Researcher: A helix tyrosine sits beside an exposed strand in our target, a RING-type domain-containing protein from Bursaphelenchus, and our minibinder lies against both.

The target is MADNDLTESISLAESINVDKLLQKLECPVCFQLCSPPFFQCKNGHILCNCCLDNVKNCPLCRQPHGVSRSRALEEMVEMFQFPCAYKAQGCSAVMKFSEKGQHDETCAYQNVEVHKIEELVDNALENQNSKGVPVKLLFRRQPGKVPVVFIPYFAEKTLNHMKINKFLIDDTQAVSYLYALVRSRLKIKKNEAIFLMVGGTNLVLQSVPIGALYQTMQADNGILYVTYCSQPTFG

The starting binder is MSYRLIRIVIKFKGLKIEINIIRKSSDGDKETYDAWIVLSGEDDEDDGVEYEFNNFSSLEEIIEEIRELLREILSQ

Predicted structure:
Amino acid sequence: MADNDLTESISLAESINVDKLLQKLECPVCFQLCSPPFFQCKNGHILCNCCLDNVKNCPLCRQPHGVSRSRALEEMVEMFQFPCAYKAQGCSAVMKFSEKGQHDETCAYQNVEVHKIEELVDNALENQNSKGVPVKLLFRRQPGKVPVVFIPYFAEKTLNHMKINKFLIDDTQAVSYLYALVRSRLKIKKNEAIFLMVGGTNLVLQSVPIGALYQTMQADNGILYVTYCSQPTFG
Amino acid sequence: MSYRLIRIVIKFKGLKIEINIIRKSSDGDKETYDAWIVLSGEDDEDDGVEYEFNNFSSLEEIIEEIRELLREILSQ
Repeated sequence: MADNDLTESISLAESINVDKLLQKLECPVCFQLCSPPFFQCKNGHILCNCCLDNVKNCPLCRQPHGVSRSRALEEMVEMFQFPCAYKAQGCSAVMKFSEKGQHDETCAYQNVEVHKIEELVDNALENQNSKGVPVKLLFRRQPGKVPVVFIPYFAEKTLNHMKINKFLIDDTQAVSYLYALVRSRLKIKKNEAIFLMVGGTNLVLQSVPIGALYQTMQADNGILYVTYCSQPTFG
Repeated sequence: MSYRLIRIVIKFKGLKIEINIIRKSSDGDKETYDAWIVLSGEDDEDDGVEYEFNNFSSLEEIIEEIRELLREILSQ
């Protein structure tokens, strides 16, 4: 009785675009698939539970987030079967929404991409056998790339030093990208403030392209030095 | 769709090559790829350089950039 009904409901679900449904269940901040319980803003947008703790207002509509829980959405997602995240790589698995997270983390088809990358890198390295001596790393202005060095503010006491602090960054990236890099590489918690400075000047305009910043603020050696700190400074 | 981070560490001719690739997808759009490649000496990891690559449409485009980077560095 129930077995035939489940098979038939899977066939009916193929006429519904579950890929579009999955896209609506992705967190707009971290792009991970949200899981129950679903909390929503006043306009119905959802975030994953991790980002919910770190976002006061909805990034899509700026209304307060976490206002209500959608039990109806929680029940609806369990009515459908969803494909594996690696469907394009050949995985034919289809599962309940509650099972998708675990499956996607352990799916064998994720290794197809790693193997492809390893083969391509191995092929590229085959043609490099004539030089066996380590070379000096290139760190200078290049077409489309800005050399950036991050250094801690001299009185910084809280943040660790960056292990790798030399970056070649696309010059079309905005100042906001510099903030994202520093937060990521120093593992700065989302509720902690970070401040960036160039030449003693705080970088407050986060939409400015770093190529434009580089043109006006590069050091004499052609490098853009960016100072970071955990507390505001004014000189 | 979700982000997928792929990290591969290779040691080659005195270099340590850390390849990091993130596949991104957004609502209704094709997948895009970002990467950052950390090159350092095997014995001096603190003197490395990170190369940022953003908004490529395929893995093959990112791999081609990595190949060109390595060709230039290793050809000295």

How do they meet?

Modeller: The binder's fourth strand pairs with target K166 and L168, next to that tyrosine, Y177, while its first strand and helix cover target I117 to L125. Residues numbered up to 76 are the binder's, and higher ones are the target's. All structures and binding changes here are computed, with nothing measured.

Researcher: What do the mutations E52H and S75D do?

Modeller: They bring a large predicted gain and are both kept. H52 retains the glutamate's hydrogen bonds and trades its I169 contact and R185 salt bridge for packing against F167, Y177 and L181. A ring plausibly suits those greasy neighbours. D75 only grazes Q128, though neither mutation is tested alone here.

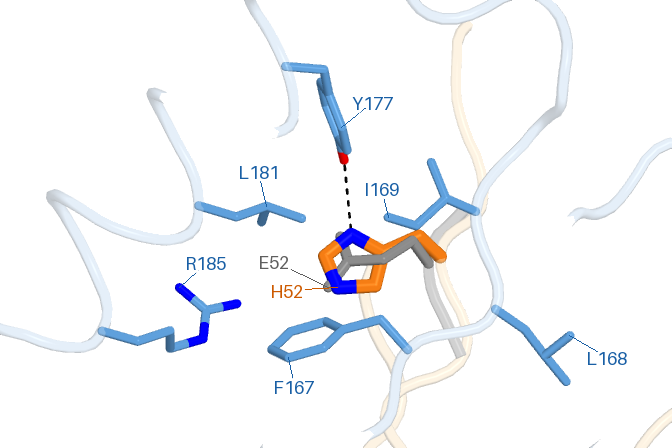
E52H near target F167, Y177 and L181, with the old side chain gray, the new one orange and target residues blue. Only one of the repeated predictions is pictured each time, with dashes for its possible hydrogen bonds; the text goes by what most predictions agree on, which may be fewer bonds.

Researcher: And V49M, N54Y and I63H?

Modeller: That variant comes out far behind in the prediction. M49 reaches more hydrophobic residues, but Y54 gives up the asparagine's hydrogen bonds to D170 and Y177, and H63 leaves I117 for E113 and K116. Those losses may outweigh the extra packing.

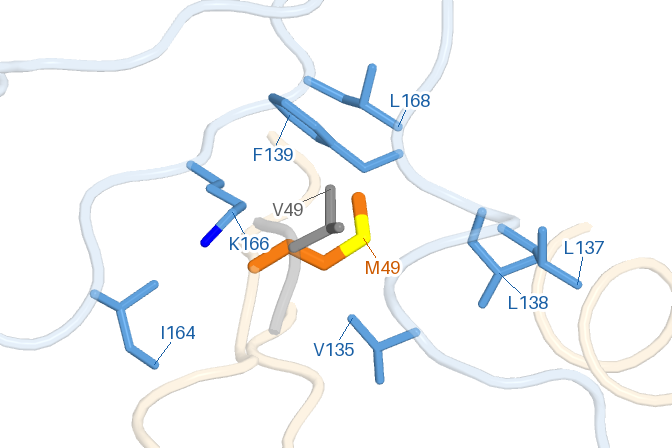
V49M among target V135, L138, F139 and L168.

Researcher: What about I10E with E50V?

Modeller: The predicted loss is large, and the binder cannot be placed reliably. E10 puts a charge where isoleucine met V121, and valine cannot replace E50's salt bridge to R185. Either could be responsible.

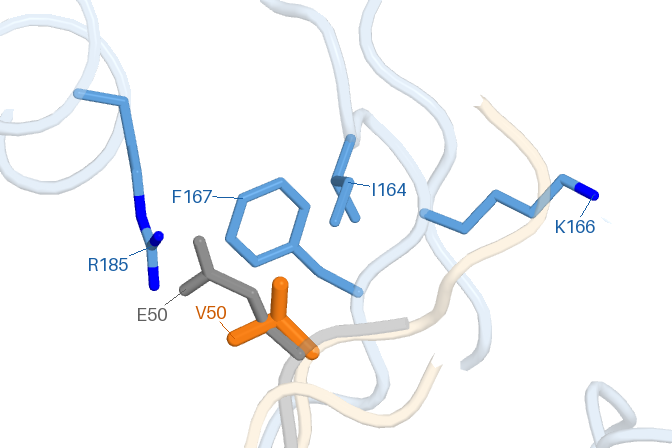
E50V near target F167 and R185.

Researcher: How do H52N and Q76M fare?

Modeller: They are predicted to be very harmful, although M76 finds V133 and L138. N52 preserves the histidine's hydrogen bonds but loses its packing against F167, Y177 and L181, suggesting that hydrogen bonds alone are insufficient there.

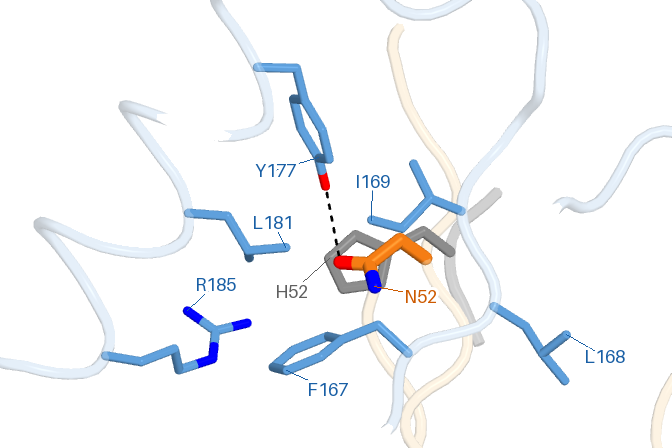
H52N beside target F167, Y177 and L181.

Researcher: Suppose we combine R4V, E50A and H52P?

Modeller: Expect a large predicted loss, with the binder repositioned. V4 leaves Y86, and A50 loses the R185 salt bridge. Proline has no backbone NH to donate, and P52 drops the pairing with L168, keeping only contact with F167.

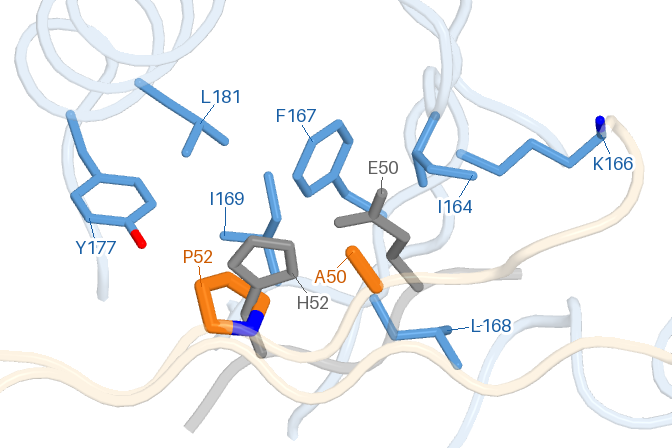
H52P and E50A along target K166 to I169.

Researcher: What happens with E31I, F56R and I73L?

Modeller: The trio is predicted to be helpful and becomes the best design so far. R56 forms a salt bridge with D170 where phenylalanine made no lasting contact, despite the like charge of K145 nearby. L73 adds L137 to its L138 contact, while position 31 stays off the interface.

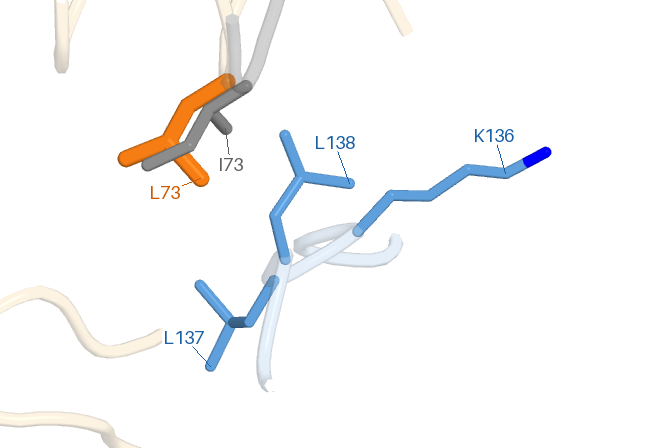
I73L near target L137 and L138, with the old binder laid onto the new pose.

Researcher: And reverting with I31E and D75S?

Modeller: That is predicted to be harmless, though the binder moves. E31 makes no contact, and S75 gains a backbone hydrogen bond to Q128. The earlier gains therefore probably owe more to H52 and to R56 or L73. Without an improvement, I31 and D75 stay.

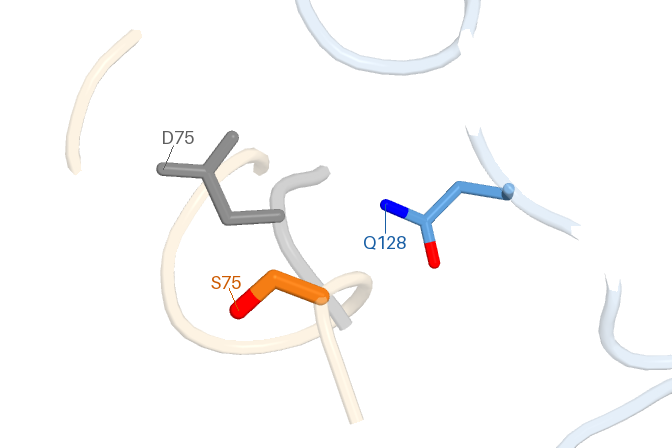
D75S beside target Q128.

Researcher: What does S57P do?

Modeller: The prediction is essentially unchanged, so serine stays. Neither residue engages the target from this loop.

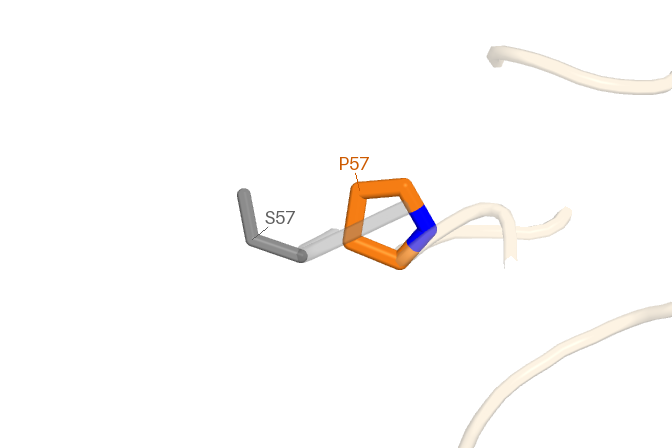
S57P, with no target residue close enough to draw.

Researcher: And L39F?

Modeller: It comes out ahead in the prediction and is carried forward. Leucine touched L137, whereas phenylalanine rests against L138, and Y51 and L69 now meet Q142. As the sole mutation it earns the credit, perhaps because a broader ring covers this hydrophobic patch better.

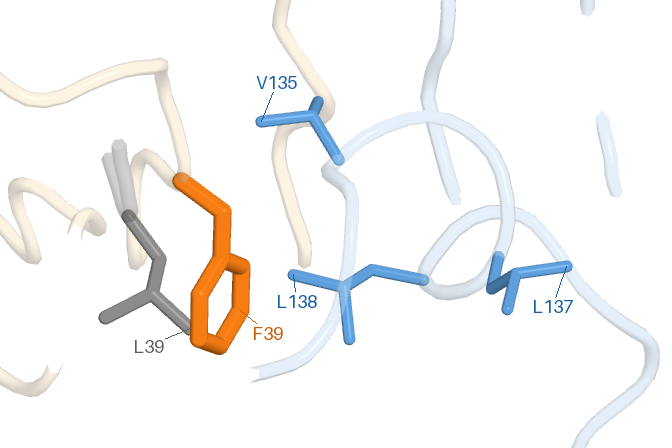
L39F near target V135, L137 and L138.

Researcher: How about R7K, S57P and D75S?

Modeller: They are predicted to be neutral and are not kept. Positions 7 and 57 remain clear of the target. S75 retains the aspartate's hydrogen bond to Q128, which uses the backbone and so needs no particular side chain.

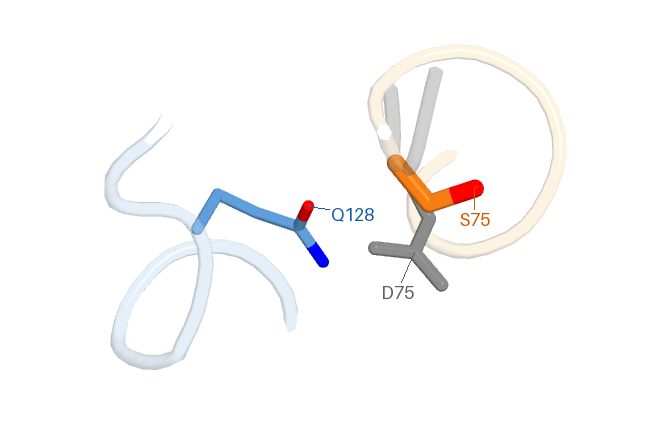
D75S next to target Q128.

Researcher: What comes of K13N, F39N and N54V?

Modeller: A predicted loss, with the binder settling differently. N13 lets go of S130, and N39 swaps packing against L138 for a hydrogen bond to the K136 backbone. V54 keeps the backbone bond to D170 but cannot hydrogen-bond to Y177. The blame may be shared.

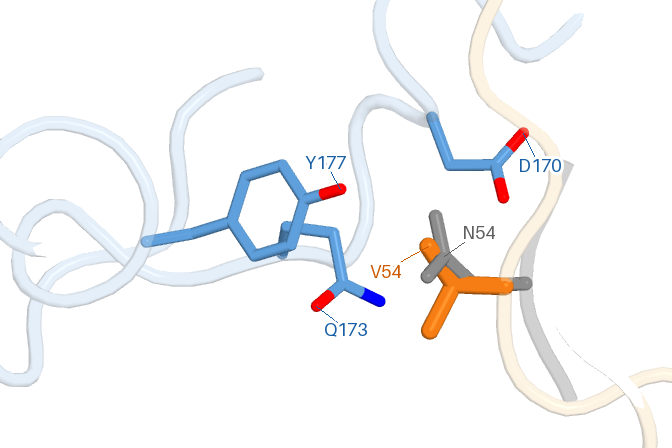
N54V near target D170, Q173 and Y177, with the old binder laid onto the new pose.

Researcher: And I19D, D46E and L74I?

Modeller: This variant falls behind the best design so far in the prediction. D19 loses a faint contact with V121, E46 still just brushes K163, and I74 leans on N127 and Q128. The binder shifts, pairing its N-terminus with V133 and V135 while losing contacts with V114, L125 and S130, possibly a poor exchange.

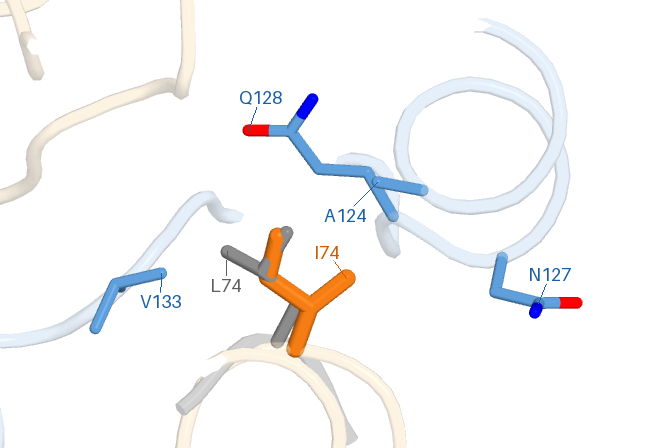
L74I near target N127 and Q128, with the old binder laid onto the new pose.

Researcher: What about S57P alone, now that F39 is present?

Modeller: It is predicted to be harmless but no better, so it is left out. Position 57 still lies away from the target.

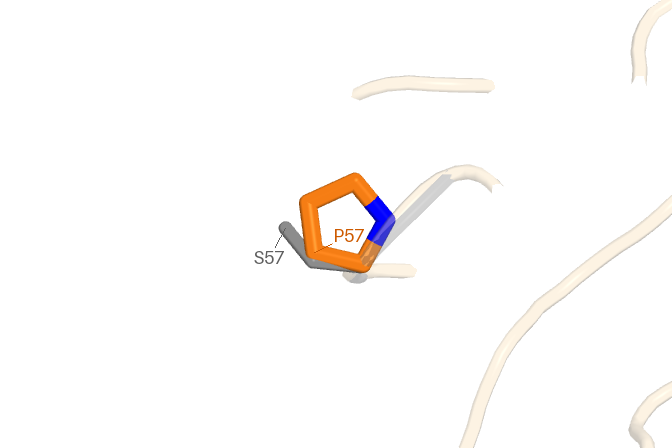
S57P, with the old binder laid onto the new pose and no target residue near enough to draw.

Researcher: How do G48E, E50W and N54Y behave?

Modeller: They are predicted to be severely harmful, leaving no trustworthy placement. Glycine sat close to V135, I164 and K166, E50 bridged to R185, and N54 bonded to Y177. Bulkier residues may crowd the paired strand, but that is conjecture.

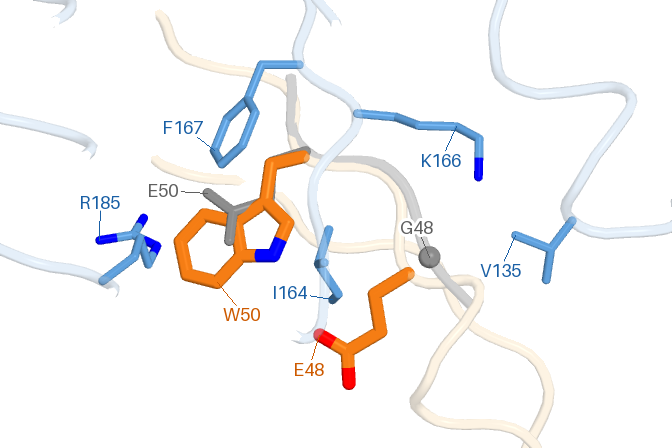
E50W and G48E near target K166, F167 and R185, with the variant laid onto the earlier design's pose.

Researcher: And R67K with L70I?

Modeller: The prediction hardly moves, and neither is adopted. K67 lies against L120 as arginine did, and position 70 trades V121 for A124. Both preserve the chemistry, which may explain the tolerance.

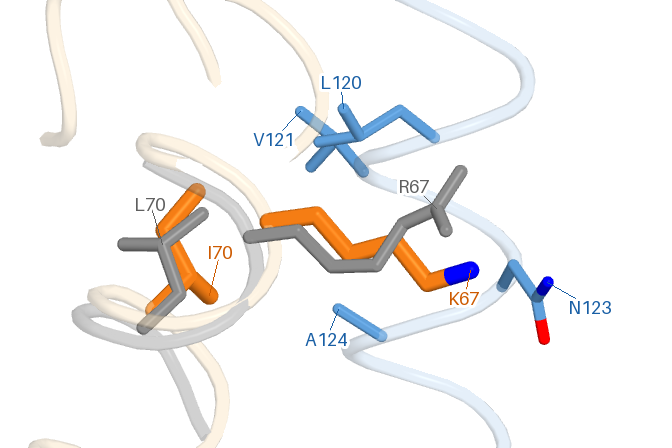
R67K and L70I facing target L120, V121 and A124.

Researcher: What about D46L, R56K and R67M?

Modeller: Together they give a large predicted loss. L46 settles against K163, and M67 adds V121 to its L120 contact, but K56 loses arginine's salt bridge and only skims D170. That bridge may matter, though the mutations cannot be separated.

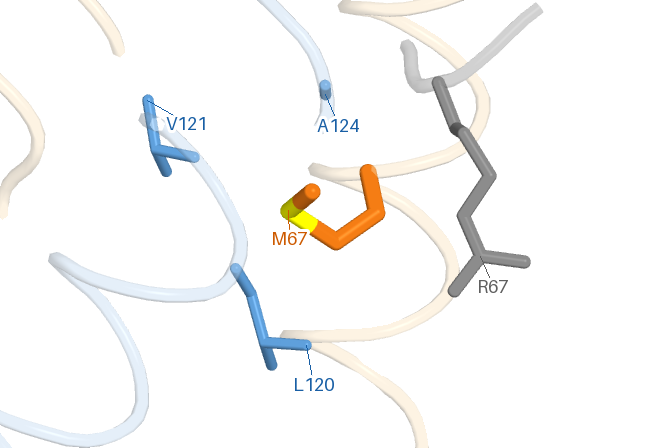
R67M near target L120, V121 and A124.

Researcher: Which design is best overall?

Modeller: The one carrying E31I, L39F, E52H, F56R, I73L and S75D. It comes out far ahead of the start in the prediction, with a confidently modelled interface.

Its sequence is MSYRLIRIVIKFKGLKIEINIIRKSSDGDKITYDAWIVFSGEDDEDDGVEYHFNNRSSLEEIIEEIRELLRELLDQ

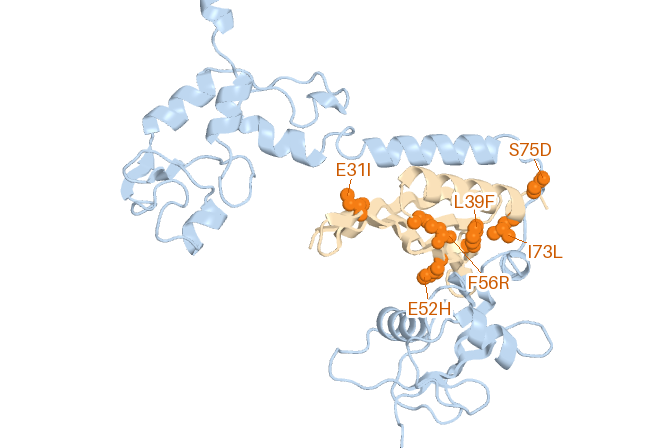
The final complex, with the target pale blue, the binder pale orange and changed side chains as orange spheres.

Researcher: So what does this target want from a binder?

Modeller: The predictions favor a strand paired with target K166 to D170. It carries glutamate at 50 for R185, histidine at 52 to pack and hydrogen-bond among F167, Y177 and L181, asparagine at 54 for Y177, and arginine at 56 for D170. Most of that evidence comes from combined mutations. They also favor an aromatic ring at 39 against L138, and hydrophobic residues at 8, 10, 12, 63 and 70 over target V114 to L125. Positions 31, 57 and 75 tolerate the alternatives tried. The predictions argue against proline in the paired strand, bulky aromatics at 50 or 54, removing the charge at 50, and polar replacements on the hydrophobic patches.